The starting design is a 112-residue nanobody, modelled against an antibiotic biosynthesis monooxygenase (the sequence shown may be just one domain). The structures and binding effects here are all computed estimates, and only experiments could confirm them.

Target: MNKPTQTAKPYYRIDSFLVPVAARTEFLARVHETHAVLRQQDGFRQDFIVEQHLDEAKLTIVTVAEWDNEDVVANARKQVQVLHAKNNFDPQQFFARLGIKAEMGNYRPVAE

Starting nanobody: EVQLVESGGGLVQAGGSLRLSCVASGIDISRYLLAWYRQPPGNERDWVATIMPGGISYADSVKGRFTVSRDNAKNTLYLQMNSLEPEDTATYYCWDNFHDIWGQGTLVTVSS

Modelled complex:
């Protein structure tokens, strides 16, 4: 067994969604489906799916996926594309129909 | 202030090619879902193509002929249009999902 200390810094995909409350259940079903695929990919570490209600009409959902490095994320994106094609799913039409706004980004840990 | 400015439209013969540009200011396009739409004369806007972190998709009518790409250093979205047909005649717009902002459009006319 290797020593438990890993010096390789992880890589993060963090997405933020502004979601109408009426769309919450349907949106989260898609998020869980996508994250089930991510959890099966080589180099996946962990994920978090969190929410904050802004008012009666809207909430924010943030999704976090932690990876071993940037290189493994490219294959994970391809597997999500395969899932979308299999399900005849188009994120643009989905977001437009439900009124969802998305901001997506890749992040590295803060240097010490 | 977020702005999108399209350019590259013009008159082209059927079978020809054009590349459209959408220059963004006030946002980092690498974080957002961006799309090309087109509006044929006297008709509604039709979706053409989408690019976001993790995916690219196309309307069936343009698959294999149009390619969307981006240059993050120039903060610019592109639409490469090949094998143009008279039915591709339209004003082309770029759109940003998160900010719900459209460019002014650029006219493409394809003559037979």
């Amino acid at each position: 067994m290797n020593k438990p200390t890993q010096t390789a810094k992880p890589y993060y995909r963090i997405d933020s969604f502004l979601v109408p409350v009426a769309a919450r259940t349907e949106f989260l079903a898609r998020v869980h489906e996508t994250h089930a695929v991510l959890r099966q990919q080589d180099g996946f570490r962990q994920d978090f799916i969190v929410e904050q209600h802004l008012d009666e009409a809207k909430l924010t959902i943030v999704t976090v996926a932690e990876w071993d490095n940037e290189d493994v994320v490219a294959n994970a994106r391809k597997q999500v594309q395969v899932l979308h094609a299999k399900n005849n799913f188009d994120p643009q039409q989905f977001f437009a129909r439900l009124g969802i706004k998305a901001e997506m980004g890749n992040y590295r840990p803060v240097a010490e | 202030e977020v702005q999108l400015v399209e350019s590259g439209g013009g008159l082209v013969q059927a079978g020809g090619s054009l590349r459209l540009s959408c220059v963004a200011s006030g946002i980092d396009i690498s974080r957002y879902l961006l799309a090309w739409y087109r509006q044929p004369p006297g008709n509604e806007r039709d979706w053409v193509a989408t690019i976001m972190p993790g995916g690219i998709s196309y309307a069936d009518s343009v698959k294999g002929r149009f390619t969307v790409s981006r240059d993050n250093a120039k903060n610019t979205l592109y639409l490469q249009m090949n094998s143009l047909e008279p039915e591709d005649t339209a004003t082309y717009y770029c759109w940003d999902n998160f900010h719900d902002i459209w460019g002014q459009g650029t006219l493409v006319t394809v003559s037979s």

Numbering runs sequentially along each chain, not by an antibody scheme. The nanobody's Arg31 and Tyr32 in CDR1, with Asn97 and Phe98 in CDR3, meet the target's stretch from Ile100 to Met104, most of it a strand. Leu33, framework residues Tyr37 and Trp47, and part of CDR2 gather around the target's Asp90 and the helix carrying Pro91, Gln92 and Phe95. CDR2 also reaches the target's Arg13, Gln81 and Met104. Each trial makes a substitution in the running best and is compared with it.

What does F98W do in CDR3?

Result: Computed binding goes up, and Trp98 is carried forward. Like phenylalanine, it lies against the target's Lys101, Ala102 and Glu103, but it also reaches Ser16. The binder's Asn97 picks up Lys101, while Leu33 loses the target's Gln92 and Pro53 loses its backbone hydrogen bond to the target's Arg13. The broader ring plausibly covers the strand surface better.

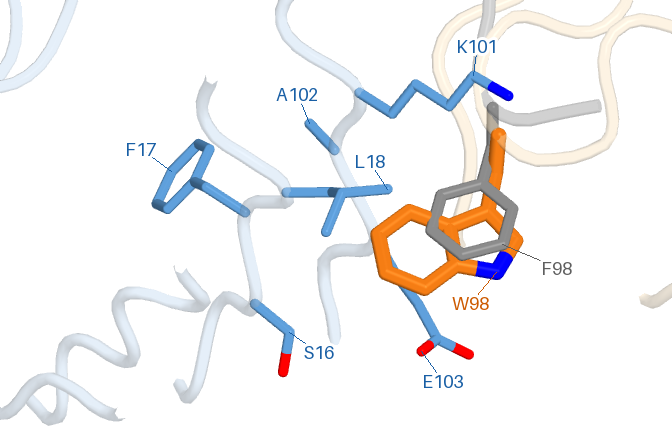
F98W beside the target's Ser16 and Lys101 to Glu103, with the old side chain gray, the new one orange and target residues blue. Dashes in these pictures mark polar contacts in a single prediction; the description keeps to bonds found in a majority of the models.

How does R31L fare in CDR1?

Result: It ranks far worse, and the model cannot place the nanobody reliably. Arg31 rests against the target's Glu103 and forms a salt bridge with it, while its backbone hydrogen-bonds to that of Met104. Leucine keeps a backbone but has no charge, so the lost salt bridge is a likely cause.

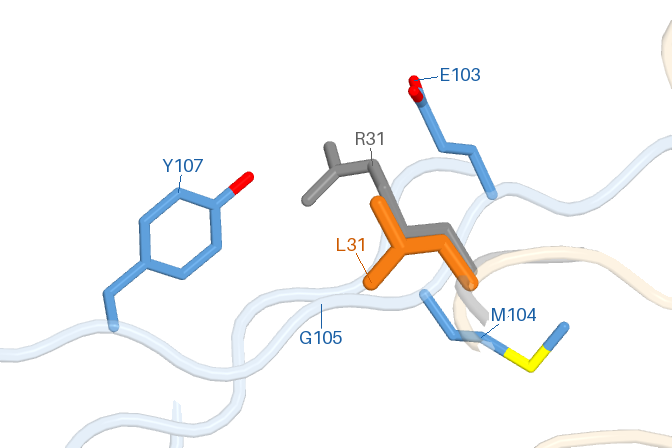
R31L laid onto the earlier pose, near the target's Glu103, Met104 and Tyr107.

What about R31E at the same position?

Result: This is predicted to be very harmful, again leaving no dependable pose. Glutamate would put a negative charge beside the target's Glu103. Since neutral leucine also fares badly, losing arginine seems costly even without repulsion. Arg31 stays.

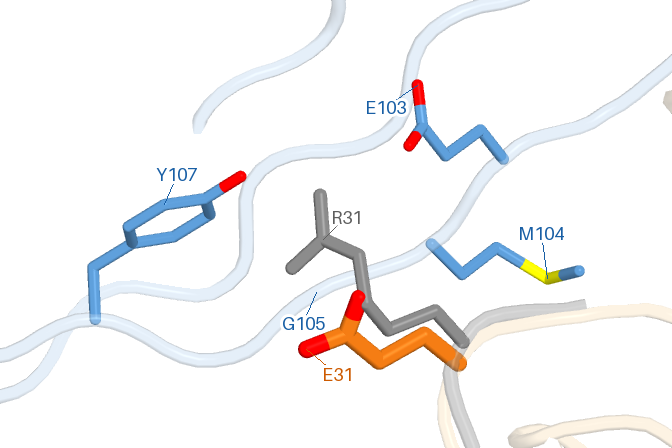
R31E overlaid on the earlier pose, with the target's Glu103, Met104 and Tyr107.

What happens with T50N in CDR2?

Result: The substitution is predicted to be harmless, but with no gain it is not kept. Asparagine touches the target's Gln92 as threonine does, and the binder's Leu33 regains contact with that glutamine. The new amide finds no hydrogen bond, which may be why it adds nothing.

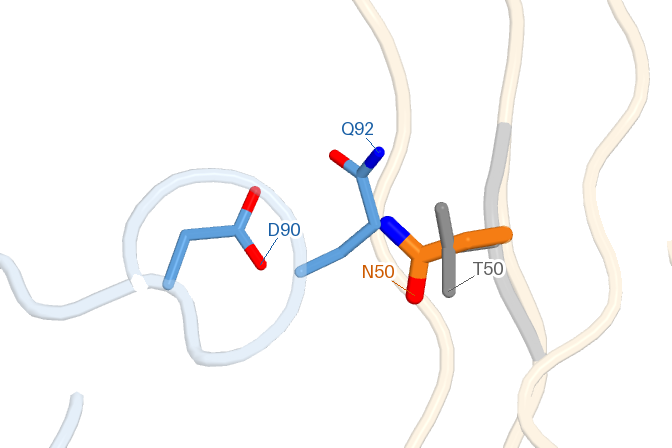
T50N next to the target's Asp90 and Gln92.

How does G55E, further along CDR2, compare?

Result: It ranks better and becomes the running best. Gly55 has no lasting contact with the target, whereas glutamate settles against Gln81, His84 and Pro91 and hydrogen-bonds to His84. The binder's Leu33 and Pro53 recover their contacts with Gln92 and Arg13, though Trp98 leaves Ser16. The gain probably comes from putting a side chain against helical surface that glycine cannot reach.

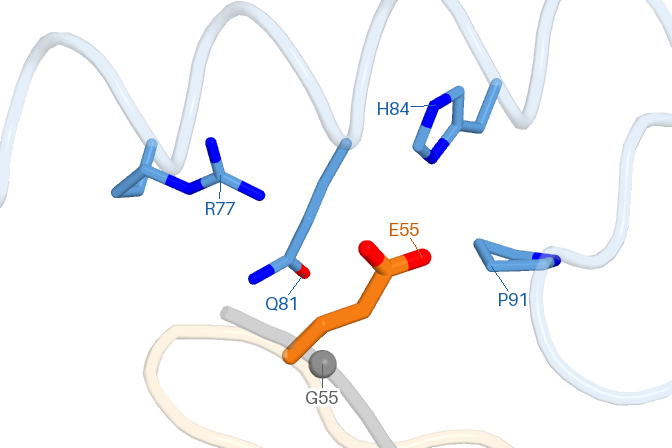
G55E among the target's Arg77, Gln81, His84 and Pro91.

Back in CDR3, what is the effect of W98A?

Result: Computed binding goes down sharply, and the placement becomes uncertain. In the running best, Trp98 covers the target's Leu18 as well as Lys101, Ala102 and Glu103. Alanine's lone methyl group presumably leaves most of that surface bare.

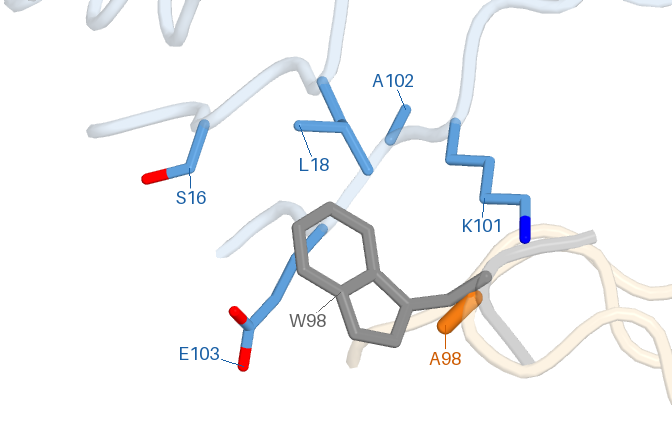
W98A placed on the earlier pose, facing the target's Leu18 and Lys101 to Glu103.

And W98Y?

Result: This variant also ranks far worse, with no trustworthy pose. Tyrosine is smaller than tryptophan and adds a hydroxyl, so it might cover the same patch less well. Yet the similar phenylalanine sits there in the starting design, and the contacts do not explain so large a drop. Trp98 remains.

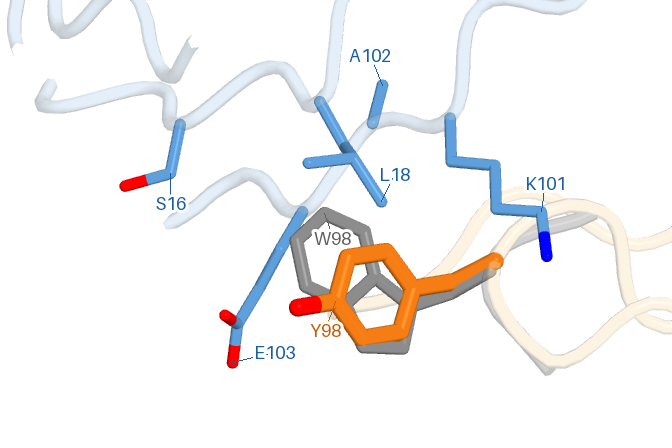
W98Y superimposed on the earlier pose, by the target's Leu18 and Lys101 to Glu103.

What does T50A do in CDR2?

Result: It is predicted to be helpful, and Ala50 joins Glu55 and Trp98 in the running best. Alanine touches the target's Gln92 just as threonine and asparagine do, so the contacts offer no explanation. Perhaps a small nonpolar group fits more easily here than a polar one with no hydrogen-bond partner.

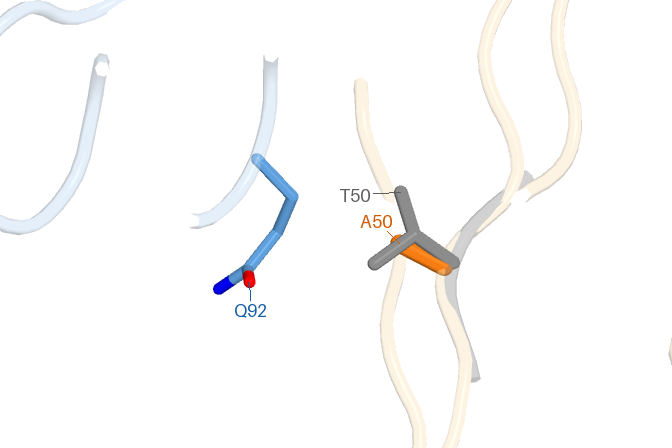
T50A alongside the target's Gln92.

How does S57N fare in the same loop?

Result: Computed binding is about unchanged, so Ser57 stays. Serine hydrogen-bonds to the target's Asp90, while asparagine only grazes Gln81, Phe89, Asp90 and Pro91. A backbone hydrogen bond to Gln81 shifts from the binder's Gly54 to Ile56, and Trp47 loses a hydrogen bond to the target's Gln92. The loop appears able to adjust without the serine's bond.

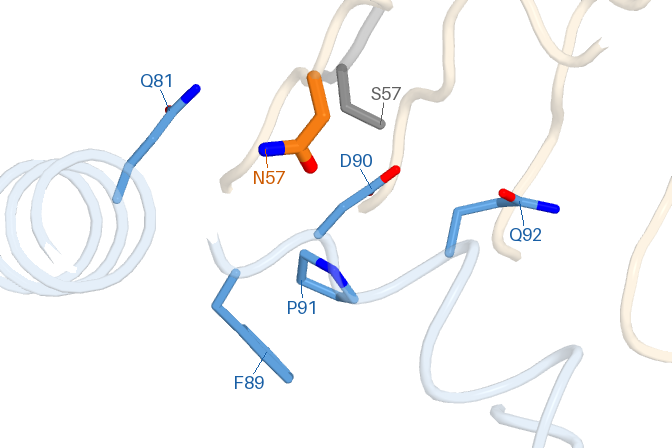
S57N near the target's Gln81, Phe89, Asp90 and Pro91.

What follows from N97D in CDR3?

Result: The design ranks far worse, and the model no longer settles on a pose. Asn97 hydrogen-bonds to the backbone of the target's Ile100 and Ala102. Aspartate has nearly the same shape, but it cannot donate a hydrogen bond and would bring a negative charge near backbone carbonyl oxygens. That probably accounts for the drop, and Asn97 is retained.

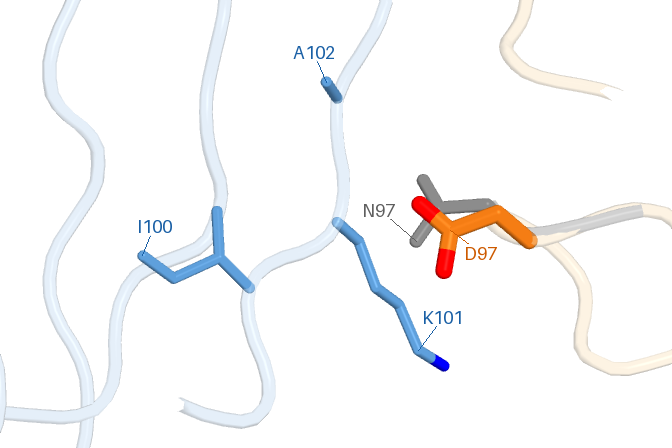
N97D laid onto the earlier pose, beside the target's Ile100, Lys101 and Ala102.

What does Y32A do in CDR1?

Result: Computed binding goes down, and the substitution is set aside. Tyr32 both leans on the target's Glu103 and hydrogen-bonds to it, while alanine keeps no consistent contact. The binder's Arg31 also stops lying against Glu103, Trp47 loses Asp90 and Glu55 loses Gln81, although Met52 gains Gln92. The tyrosine may help steady the interface beyond its own contact.

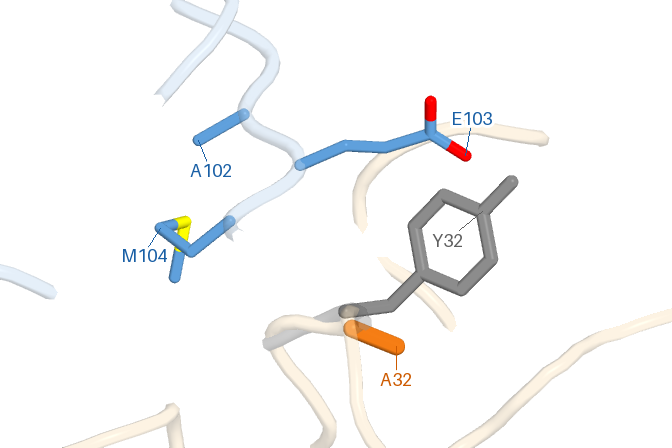
Y32A opposite the target's Ala102, Glu103 and Met104.

What about L33T, one residue along?

Result: It is predicted to be strongly harmful, and no convincing complex emerges. Leu33 nestles against the target's Gln92 and Phe95. Threonine is shorter and more polar, and likely cannot replace that hydrophobic contact with the phenylalanine ring.

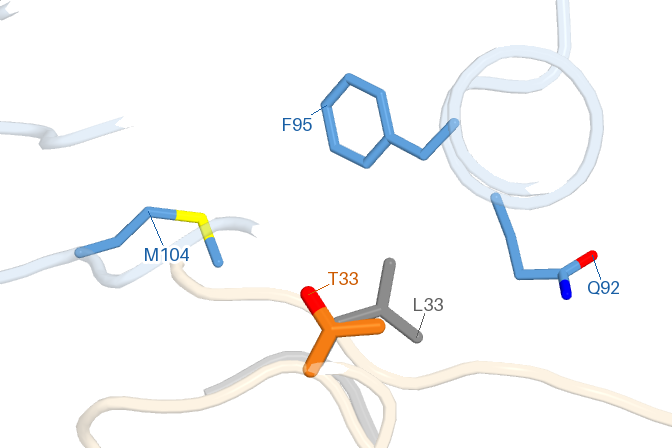
L33T overlaid on the earlier pose, near the target's Gln92 and Phe95.

How does W98Y fare with Ala50 now in place?

Result: This time it ranks about the same, and Trp98 is kept. Both rings lie against the target's Lys101, Ala102 and Glu103. Only position 50 separates this variant from the earlier W98Y, and the contacts do not reveal why the outcomes differ so much. Tolerance for tyrosine may depend on the surrounding design, or the prediction may simply be unsteady here.

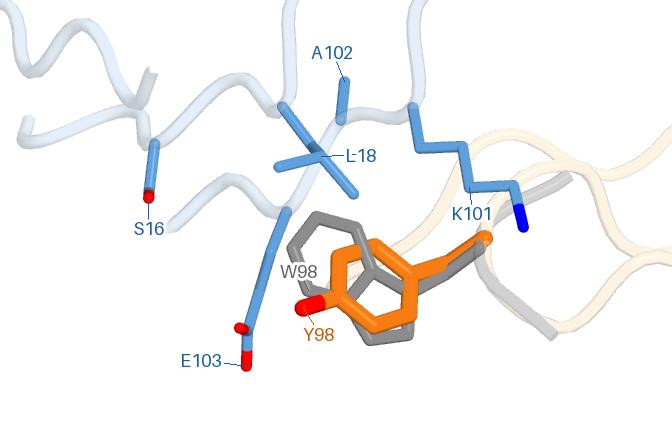
W98Y with the target's Ser16, Leu18 and Lys101 to Glu103.

What is the effect of L33N in CDR1?

Result: Computed binding goes down steeply, leaving the pose in doubt, so Leu33 stays. Asparagine is close to leucine in size but would present a polar amide to the target's Gln92 and Phe95. Taken with threonine, this suggests that the site needs hydrophobic character as well as bulk.

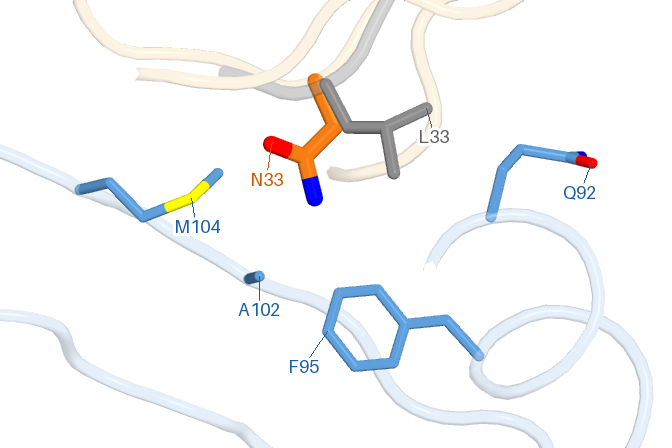
L33N set onto the earlier pose, with the target's Gln92, Phe95, Ala102 and Met104.

How does Y32S compare?

Result: It ranks worse and is dropped. Serine merely brushes the target's Ala102 and makes neither of tyrosine's contacts with Glu103. As with alanine, the side chain seems too short: a hydroxyl is of little use without the ring that carries it to its partner.

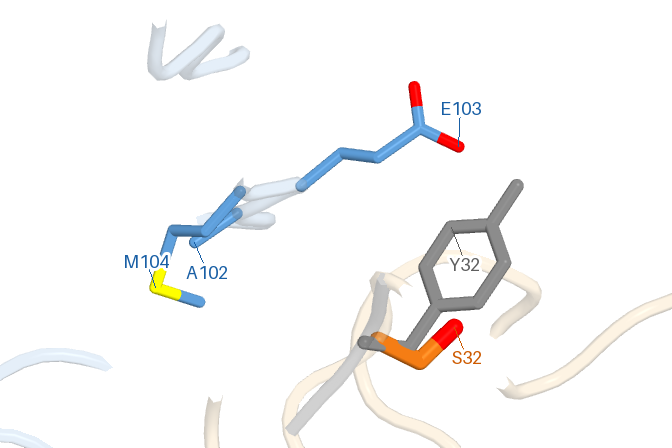
Y32S by the target's Ala102, Glu103 and Met104.

What happens with E55D in CDR2?

Result: The substitution is predicted to be harmless but no improvement, so Glu55 remains. The shorter aspartate touches only the target's Pro91, giving up Gln81 and His84, hydrogen bond included. The binder's Met52 gains Gln92 and Trp47 loses Asp90. The His84 bond therefore looks dispensable, and the advantage over glycine may lie in what both residues share: contact with Pro91 or a negative charge.

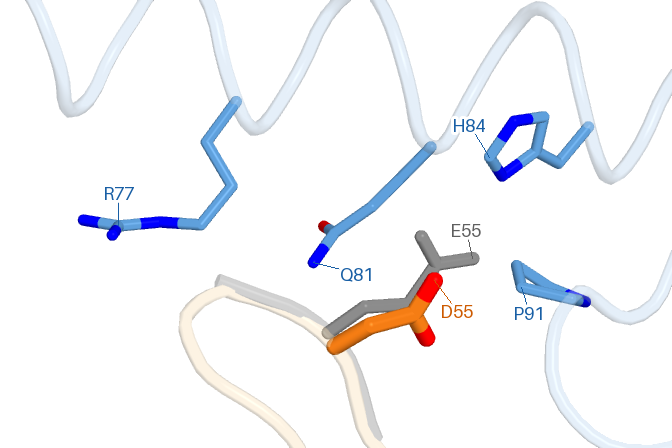
E55D among the target's Arg77, Gln81, His84 and Pro91.

The best design overall carries T50A+G55E+F98W. It ranks far better than the start in predicted binding, and its interface is modelled with confidence.

Final nanobody: EVQLVESGGGLVQAGGSLRLSCVASGIDISRYLLAWYRQPPGNERDWVAAIMPGEISYADSVKGRFTVSRDNAKNTLYLQMNSLEPEDTATYYCWDNWHDIWGQGTLVTVSS

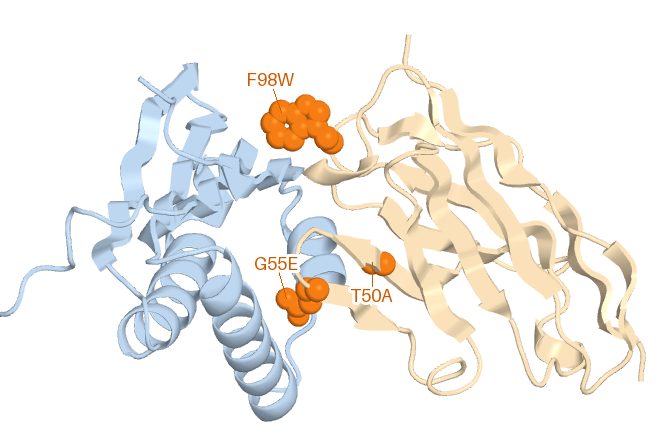
The whole final complex, with the target pale blue, the binder pale orange and the side chains that differ from the start as orange spheres.

So what does this target want? Along its Ile100 to Met104 stretch, the predictions favor a binder with Arg31 for a salt bridge to Glu103, Tyr32 to reach and hydrogen-bond to that same glutamate, and the neutral amide of Asn97 against the backbone. Position 98 calls for a large aromatic ring, with tryptophan the safest choice and tyrosine tolerated in only one of its two settings.

On the helical side, they favor hydrophobic Leu33 against the target's Phe95 and Gln92, a small alanine at 50, and glutamate or aspartate at 55 beside Pro91. Position 57 accepts serine or asparagine. The binder's Tyr37, Trp47 and Met52 also make contact, but no trial tests them.

The computed outcomes argue against acidic residues at 31 or 97, removing the positive charge at 31, small side chains at 32 or 98, and polar replacements at 33.